# Reshaping a minibinder for a flavin reductase like protein

The target was a bacterial flavin reductase like domain-containing protein.

Target sequence: MEDLREVMRHWVTGVSVVTAELEGRIHGMTVGSFVSISIDPPRIIVTLGNQTRTHKMVTQSGLFGVTFLTAEQQSVADRFAGVIPDEGDRMDGIEILRLAQNIPVIADGLGEMACRVIHQYNMPNSTLFVGEVLEARKEDKSTALIYGNRNYHPLEL

Starting binder: SEEAFDELEKLFKSLGNPEAIDLFQYLKELKEEKIAEAGGDSEEEEEIYWFMFGVAWKVLMILASN

Predicted complex (target, then binder):
């Protein structure tokens, strides 16, 4: 069991931010759990902690955005991972782009997606949301933000 | 064949959560829908099969880390 924990620290993921809007307020959560499960039909998965504001907003609205972060956006990743104290509007200074169905996404990533929840699966500490991708946008960026071994790393694409 | 997916099903069941079983069933149904759309092309069906196996494996890894 201890060896499994050590091996899992070497699991390398891209860094994404899931965004949601409810009653005019926007919130986001940094995740490493994004999975593309099908291009046609367009289906993805994200996982959100059960006790987060973003989870509540996605559950209630049925909509969410996803932004794949660039290496230049480490501060954005920390902002929505709870590393930076939540003083004032967490979205302050963060550019938002609106996609299909007015779904907010963080702008200037590697790419952005607007999604509709089609299924959710409850786990003890998190919920896995299956999303239908309504609109996807590619940006002219080439360096991905990667997470592994408890650190951020740049990956030139 | 479906033998690899039968083994994955056992692993999903071993998590002890009915939601995990429902999720596995969804992925399996999605795989079957994509294979049906391939119209009997055995090469395309095999590609879909192993792609969806990789998807299910990645999902299992996420569930196991929670």
């Amino acid at each position: 069991m201890e060896d499994l924990r050590e091996v899992m620290r070497h699991w390398v993921t891209g860094v994404s931010v899931v965004t949601a809007e409810l009653e005019g307020r926007i919130h986001g959560m940094t995740v490493g759990s994004f999975v593309s499960i099908s291009i046609d039909p367009p289906r993805i998965i994200v996982t959100l902690g059960n006790q987060t504001r973003t989870h509540k907003m996605v559950t209630q609205s049925g909509l969410f955005g996803v932004t794949f972060l660039t290496a230049e956006q480490q501060s954005v990743a920390d902002r929505f991972a709870g590393v930076i104290p939540d003083e004032g509007d967490r979205m302050d200074g963060i550019e938002i782009l609106r996609l299909a169905q007015n779904i907010p996404v963080i702008a200037d990533g590697l790419g952005e997606m607007a999604c509709r929840v089609i299924h959710q699966y409850n786990m003890p500490n998190s919920t896995l949301f299956v999303g239908e991708v309504l609109e996807a946008r590619k940006e002219d960026k080439s360096t991905a933000l990667i997470y592994g071994n408890r650190n951020y790393h740049p990956l030139e694409l | 064949s479906e033998e690899a997916f039968d083994e994955l099903e056992k692993l999903f069941k071993s998590l002890g959560n009915p939601e995990a079983i429902d999720l596995f069933q969804y992925l399996k149904e999605l795989k079957e829908e994509k294979i049906a759309e391939a119209g009997g092309d055995s090469e395309e069906e095999e590609e879909i099969y192993w792609f969806m196996f990789g998807v299910a494996w990645k999902v299992l890894m996420i569930l196991a880390s929670n």

Every structure and verdict on binding here came from prediction, and none from measurement.

## Step 1

We begin with two substitutions in the binder, Asn17 to Thr and Tyr26 to Leu. Asn17, in a loop, had hydrogen-bonded to the backbone of target Asn122, while Tyr26, on helix 2, lay against target His119 and Val130.

By the model, this variant was far less likely to bind. It found no reliable placement, so the starting design remained the baseline. Losing the aromatic ring may have hurt, but either substitution could have been responsible.

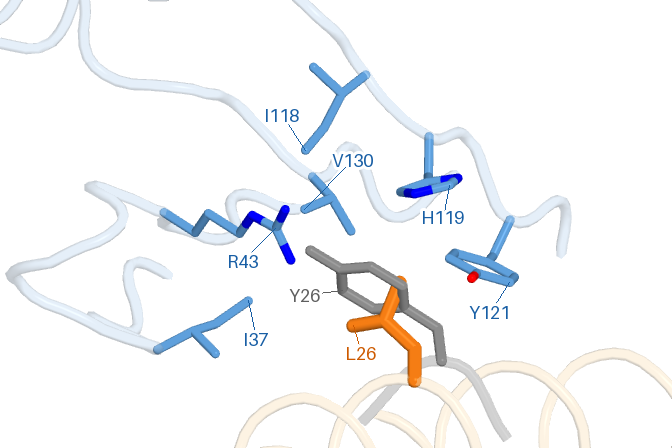
Tyr26 (gray) to Leu (orange), with target residues including His119 and Val130 in blue. Throughout, dashed lines are the polar contacts of just the one model drawn; the text goes by what most predictions agree on, which may be fewer bonds.

## Step 2

Next came Glu19 to Asp, Phe51 to Ile and Val59 to Ile. Glu19, on helix 2, had met target Tyr121 and Asn122, bonding to the latter's backbone. On helix 3, Phe51 grazed target Ile37, and Val59 grazed target Ile45 and Leu128.

The predicted chance of binding hardly moved, and the baseline stayed. Asp19 preserved the glutamate's contacts. Ile59 settled against target Ile45 while Ile51 lost touch, perhaps an even trade.

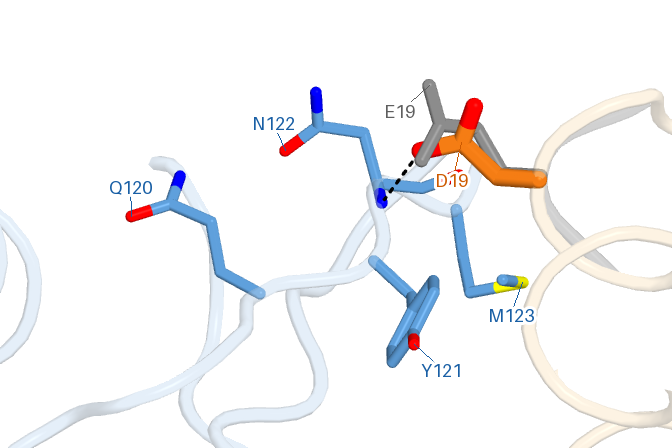
Glu19 to Asp, beside target Tyr121 and Asn122.

## Step 3

Leu23 to Val shortened a helix 2 side chain that rested on target Tyr121 and Leu128.

The model found binding about as likely as before, and the substitution was set aside. Valine reached the same partners. Binder Glu19, Leu27 and Lys58 picked up target Met123, Ile37 and Val35, respectively, possibly offsetting the loss of Asn17's hydrogen bond.

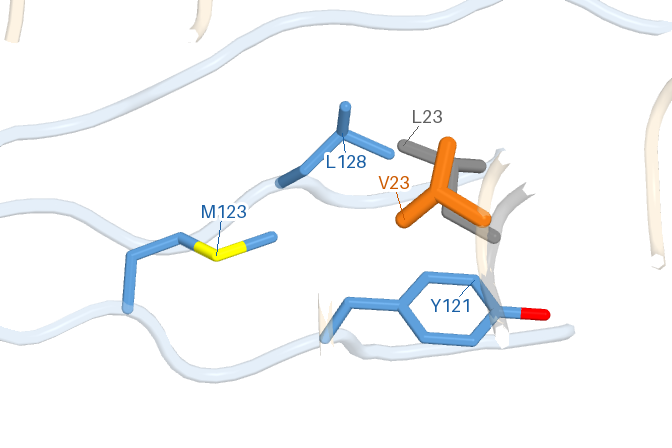
Leu23 to Val, near target Tyr121 and Leu128.

## Step 4

Now consider Glu19 to Trp, Lys34 to Ala and Asn66 to Tyr. All three originals had made hydrogen bonds: Glu19 to the backbone of target Asn122, Lys34 to target Ser38 and the Asp40 backbone, and Asn66 to target Ser126.

Binding became far less likely in the prediction, with no dependable pose. Disturbing polar anchors across the interface was a plausible cause.

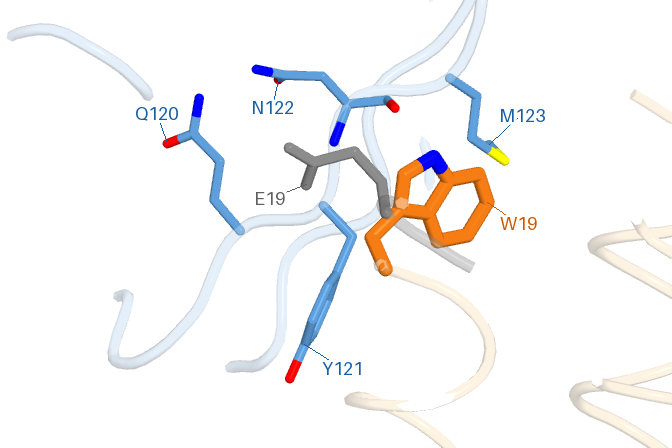
Glu19 to Trp, beside target Tyr121 and Asn122.

## Step 5

Glu19 to Gln and Asn66 to Gln were combined with Leu23 to Val. On the target, Glu19 had touched Tyr121 and Asn122, Leu23 had touched Tyr121 and Leu128, and the terminal Asn66 had bonded to Ser126.

This design was more likely to bind, by the model, and became the baseline. Both glutamines kept the earlier hydrogen bonds, Gln19 also reached target Met123, and the other contact shifts of step 3 returned. Since valine alone had been neutral, the gain probably involved one or both glutamines.

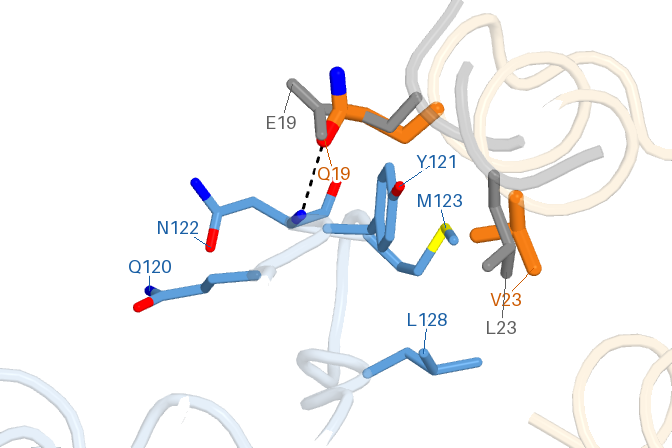
Glu19 to Gln and Leu23 to Val, with target Tyr121, Asn122, Met123 and Leu128.

## Step 6

Asp22 to Tyr came with Lys58 to Pro and Met61 to Tyr. Asp22 had leaned on target Tyr121. From helix 3, Lys58 had met target Trp11 and Val35, and Met61 had met target Met8 and Trp11.

The model judged binding much less likely and could not place the binder with confidence. Proline, which interrupts a helix's backbone hydrogen bonds, was the natural suspect, though it was never tested alone.

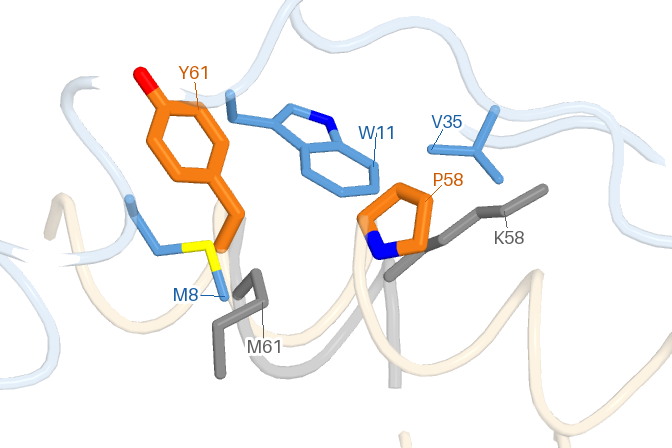
Met61 to Tyr and Lys58 to Pro, with target Met8, Trp11 and Val35.

## Step 7

Here the substitutions were Asn17 to Phe, Asp22 to Met and Tyr26 to Asn. Asn17 by now only brushed the target's loop from Asn122 to Pro124. Asp22 sat against target Tyr121, and Tyr26 against target His119 and Val130.

The computed likelihood of binding fell steeply, and no clear pose emerged. A small, polar asparagine may have been unable to cover the surface that tyrosine had.

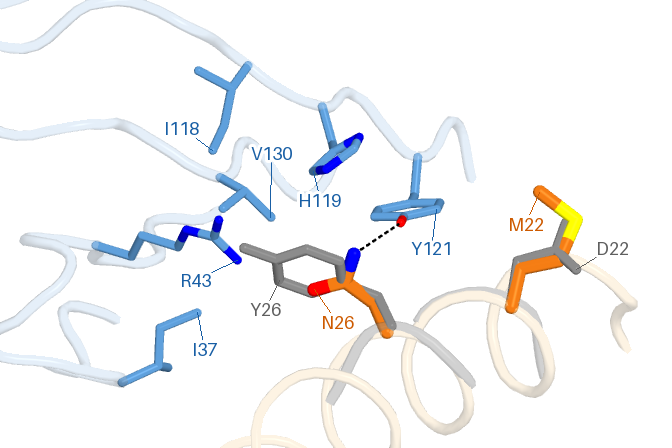
Tyr26 to Asn and Asp22 to Met, near target His119, Tyr121 and Val130.

## Step 8

Ala20 to Val and Leu30 to Tyr enlarged two helix 2 residues. Ala20 had just reached target Met123, and Leu30 had rested on target Ile37 and Pro41.

By the model, the pair made binding far less likely. Yet Val20 pressed on target Met123, Tyr30 added target Ser38 and Arg43, and Tyr26 bonded to that arginine. Tyr30 also hydrogen-bonded to target Ser38 while Lys34 lost that bond, and Gln19 and Leu27 lost packing. The extra bulk may have displaced better interactions.

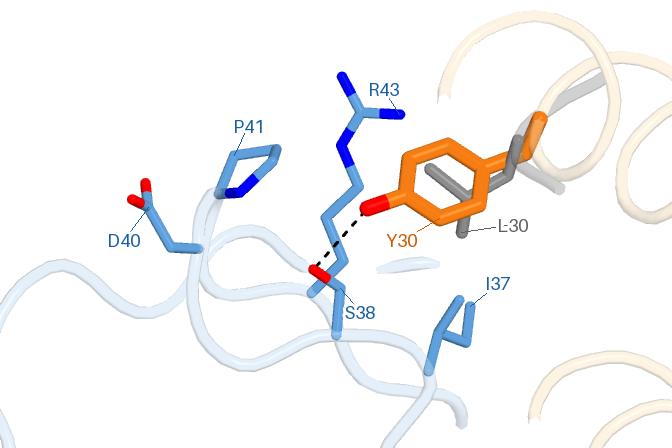
Leu30 to Tyr, among target Ile37, Ser38, Pro41 and Arg43.

## Step 9

Then came Gln19 to Asn, Val23 to Ala and Met52 to Arg. Gln19 had spanned target Tyr121 through Met123, Val23 had contacted target Tyr121 and Leu128, and Met52 had skimmed target Ile37.

This variant was predicted to be far less likely to bind, and it lacked a trustworthy pose. Shortened side chains on helix 2, or a charge beside the target's hydrophobic Ile37, could have explained it.

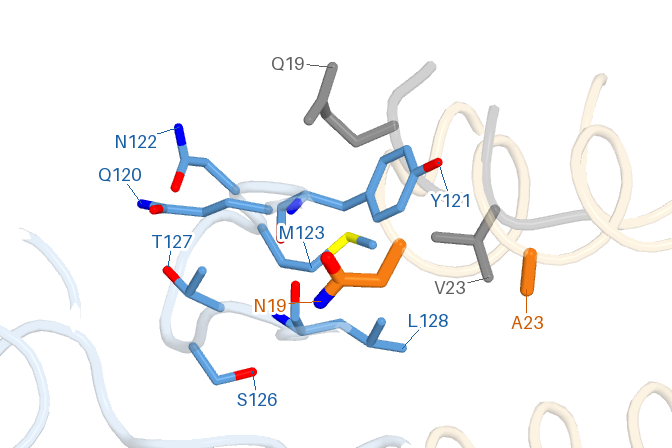
Gln19 to Asn and Val23 to Ala, laid onto the earlier design's pose near target Tyr121, Asn122 and Leu128.

## Step 10

Glu37 to Lys reversed a charge on the binder's helix 2, at a position with no stable contact with the target.

The model rated binding more likely, and Lys37 joined the baseline. The lysine made no lasting contact either, so contacts did not explain the gain. Longer-range electrostatics was one possibility.

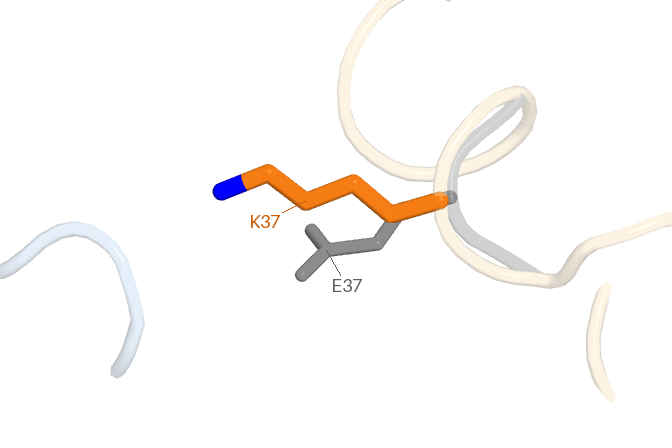
Binder Glu37 to Lys, with no target residue close enough to draw.

## Step 11

Asn17 to Gly was paired with Tyr26 to Trp. Asn17 had lain at the edge of the target's Asn122 loop, and Tyr26 had covered target His119 and Val130.

Binding was far less likely, according to the model, which offered no convincing arrangement. Tryptophan may have been too large despite being aromatic, or glycine may have loosened the binder's loop.

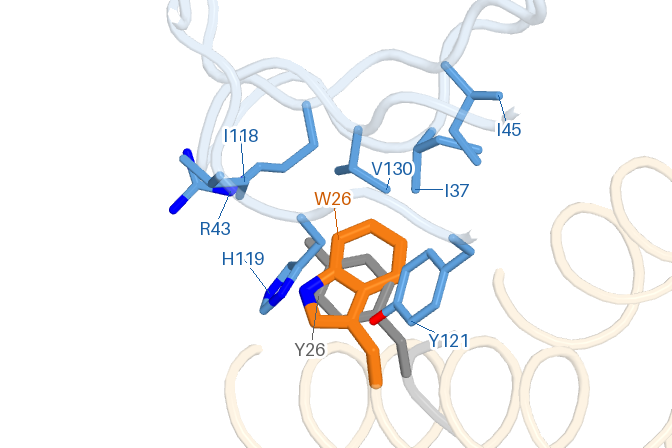
Tyr26 to Trp, near target Arg43, His119 and Val130.

## Step 12

Asn17 to Lys, Asp22 to Asn and Tyr26 to Asn replaced residues that had faced, in turn, the target's Asn122 loop, its Tyr121, and its His119 and Val130.

Once more the modelled chance of binding dropped sharply, without a reliable pose. Every replacement of Tyr26 had gone this way, which pointed to the tyrosine, although Asn17 had always changed alongside it.

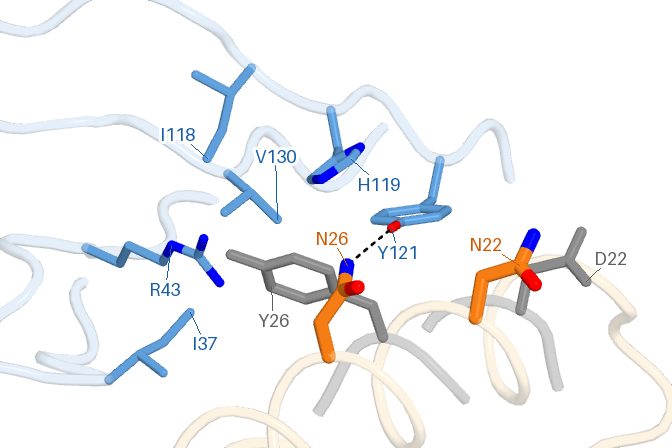
Tyr26 to Asn and Asp22 to Asn, near target His119, Tyr121 and Val130.

## Step 13

Asn17 to Leu and Asp22 to Lys followed. The asparagine had lightly touched target Asn122, Met123 and Pro124, and the aspartate had lain against target Tyr121.

The result was more likely to bind, by the model, and both substitutions entered the baseline. Leu17 nestled against target Pro124 and Lys22 stayed on target Tyr121, though Gln19 lost its hydrogen bond. Either leucine or lysine's long hydrocarbon stem may have improved nonpolar packing. Both positions could evidently change, strengthening the case that Tyr26 mattered.

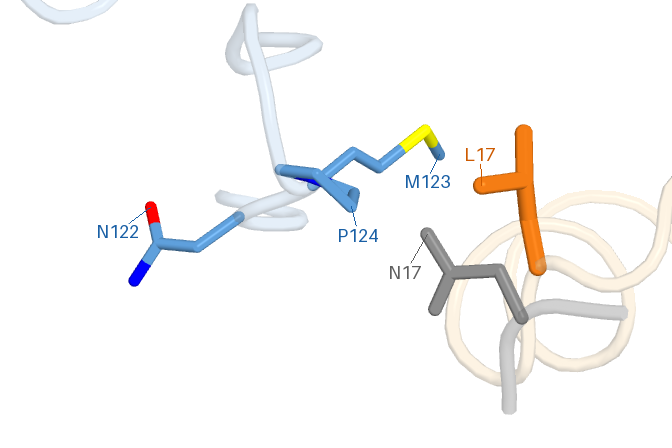
Asn17 to Leu, beside target Asn122, Met123 and Pro124.

## Step 14

Asp41 to Asn, in a binder loop with no steady target contact, accompanied Phe51 to Trp and Met52 to Tyr. Those two helix 3 residues had only grazed target Ile37.

Predicted binding became more likely, and all three were carried forward. Trp51 lay against target Ile37 and Tyr52 hydrogen-bonded to its backbone, while Asn41 remained out of contact. Binder Lys58, Val59 and Met61 engaged target Trp11, Ile45 and Met8, respectively, and Leu30 left target Pro41. The aromatic pair probably seated the helix better, though no substitution was isolated.

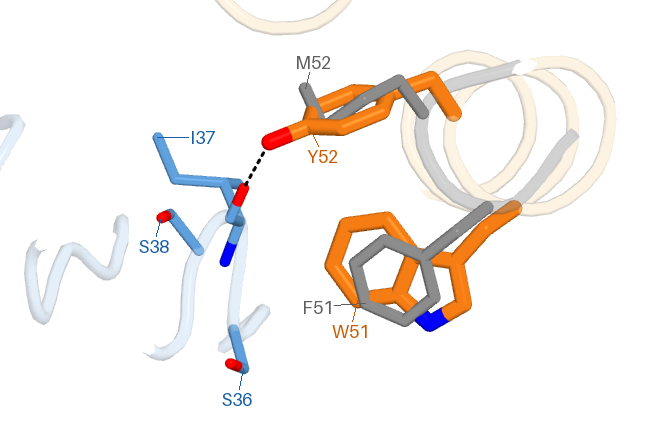
Phe51 to Trp and Met52 to Tyr, by target Ser36, Ile37 and Ser38.

## Step 15

Ala20 to His altered a residue that had scarcely reached target Met123.

That single substitution left the design far less likely to bind, by the model. Histidine touched the methionine just as faintly. Leu17 gained target Met123 and Gln19 recovered its hydrogen bond, but Lys58 lost target Trp11. These shifts hardly explained so large a drop, though together with step 8 they suggested little room at position 20.

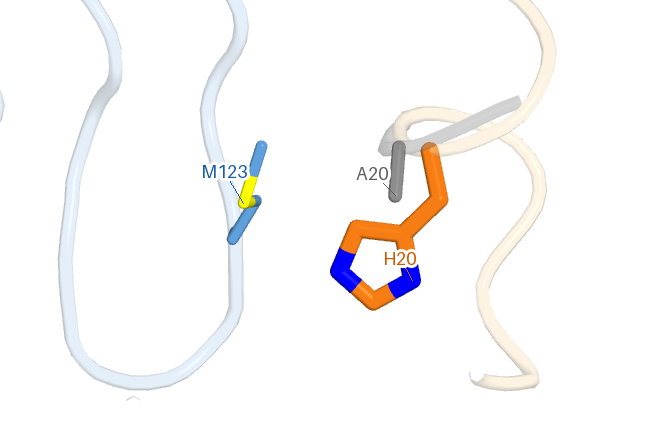
Ala20 to His, next to target Met123.

## Step 16

Ser1 to Gly, Leu11 to Asp and Ser42 to Pro changed the binder's amino terminus, helix 1 and helix 3. None of the originals had consistently touched the target.

The model made this variant less likely to bind, and the baseline held. The new residues also stayed off the interface, yet Lys58 and Met61 lost target Trp11 and Met8, respectively. Aspartate in place of leucine, or the proline, may have disturbed the binder's fold.

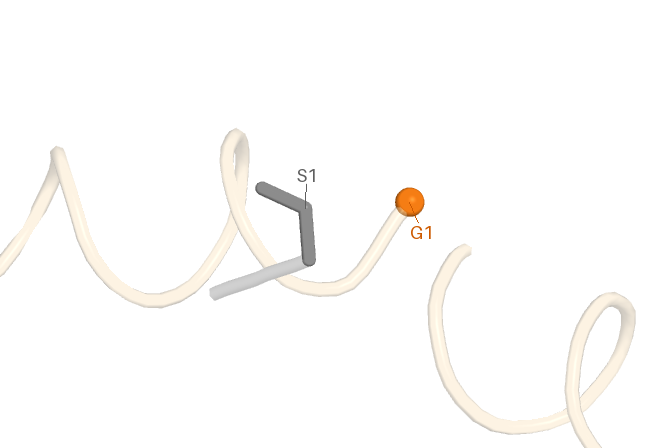
Ser1 to Gly, with the old binder laid onto the new pose and no target residue close enough to draw.

## What the predictions favored

The best design was the baseline from step 14, which also carried the substitutions of steps 5, 10 and 13. By the model, it was far more likely to bind than the start, and its interface was confidently predicted.

Final binder: SEEAFDELEKLFKSLGLPQAIKVFQYLKELKEEKIAKAGGNSEEEEEIYWWYFGVAWKVLMILASQ

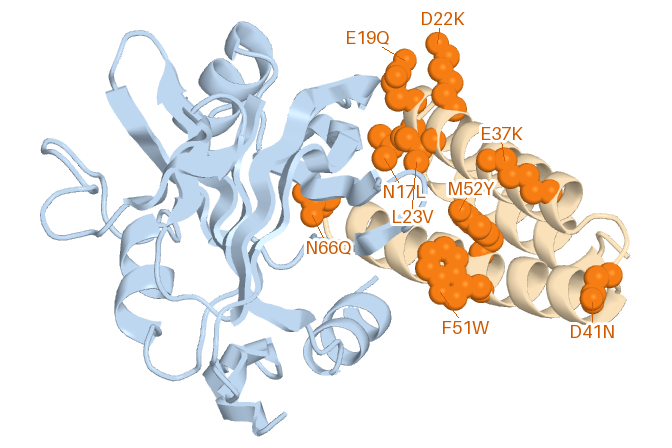
The final complex, with the target pale blue, the binder pale orange and side chains that differ from the start as orange spheres.

So what did this target want? The predictions favored hydrophobic cover for its Ile37, supplied by binder Leu27, Leu30, Trp51 and Val55, with Tyr52 bonding to the backbone there. They favored keeping Tyr26, which lay on target His119 and Val130 and bonded to target Arg43. Lys22 and an aliphatic residue at binder position 23 suited target Tyr121, as Leu17 suited target Pro124, while the long Lys58 and Met61 reached target Trp11. Polar side chains at binder positions 19, 34 and 66 met target Asn122, Ser38 and Ser126.

The clearest thing to avoid was enlarging Ala20. With less certainty, because those substitutions came in groups, the predictions also disfavored replacing Tyr26, adding bulk at position 30, stripping the polar anchors, charging positions 11 or 52, and putting proline into helix 3.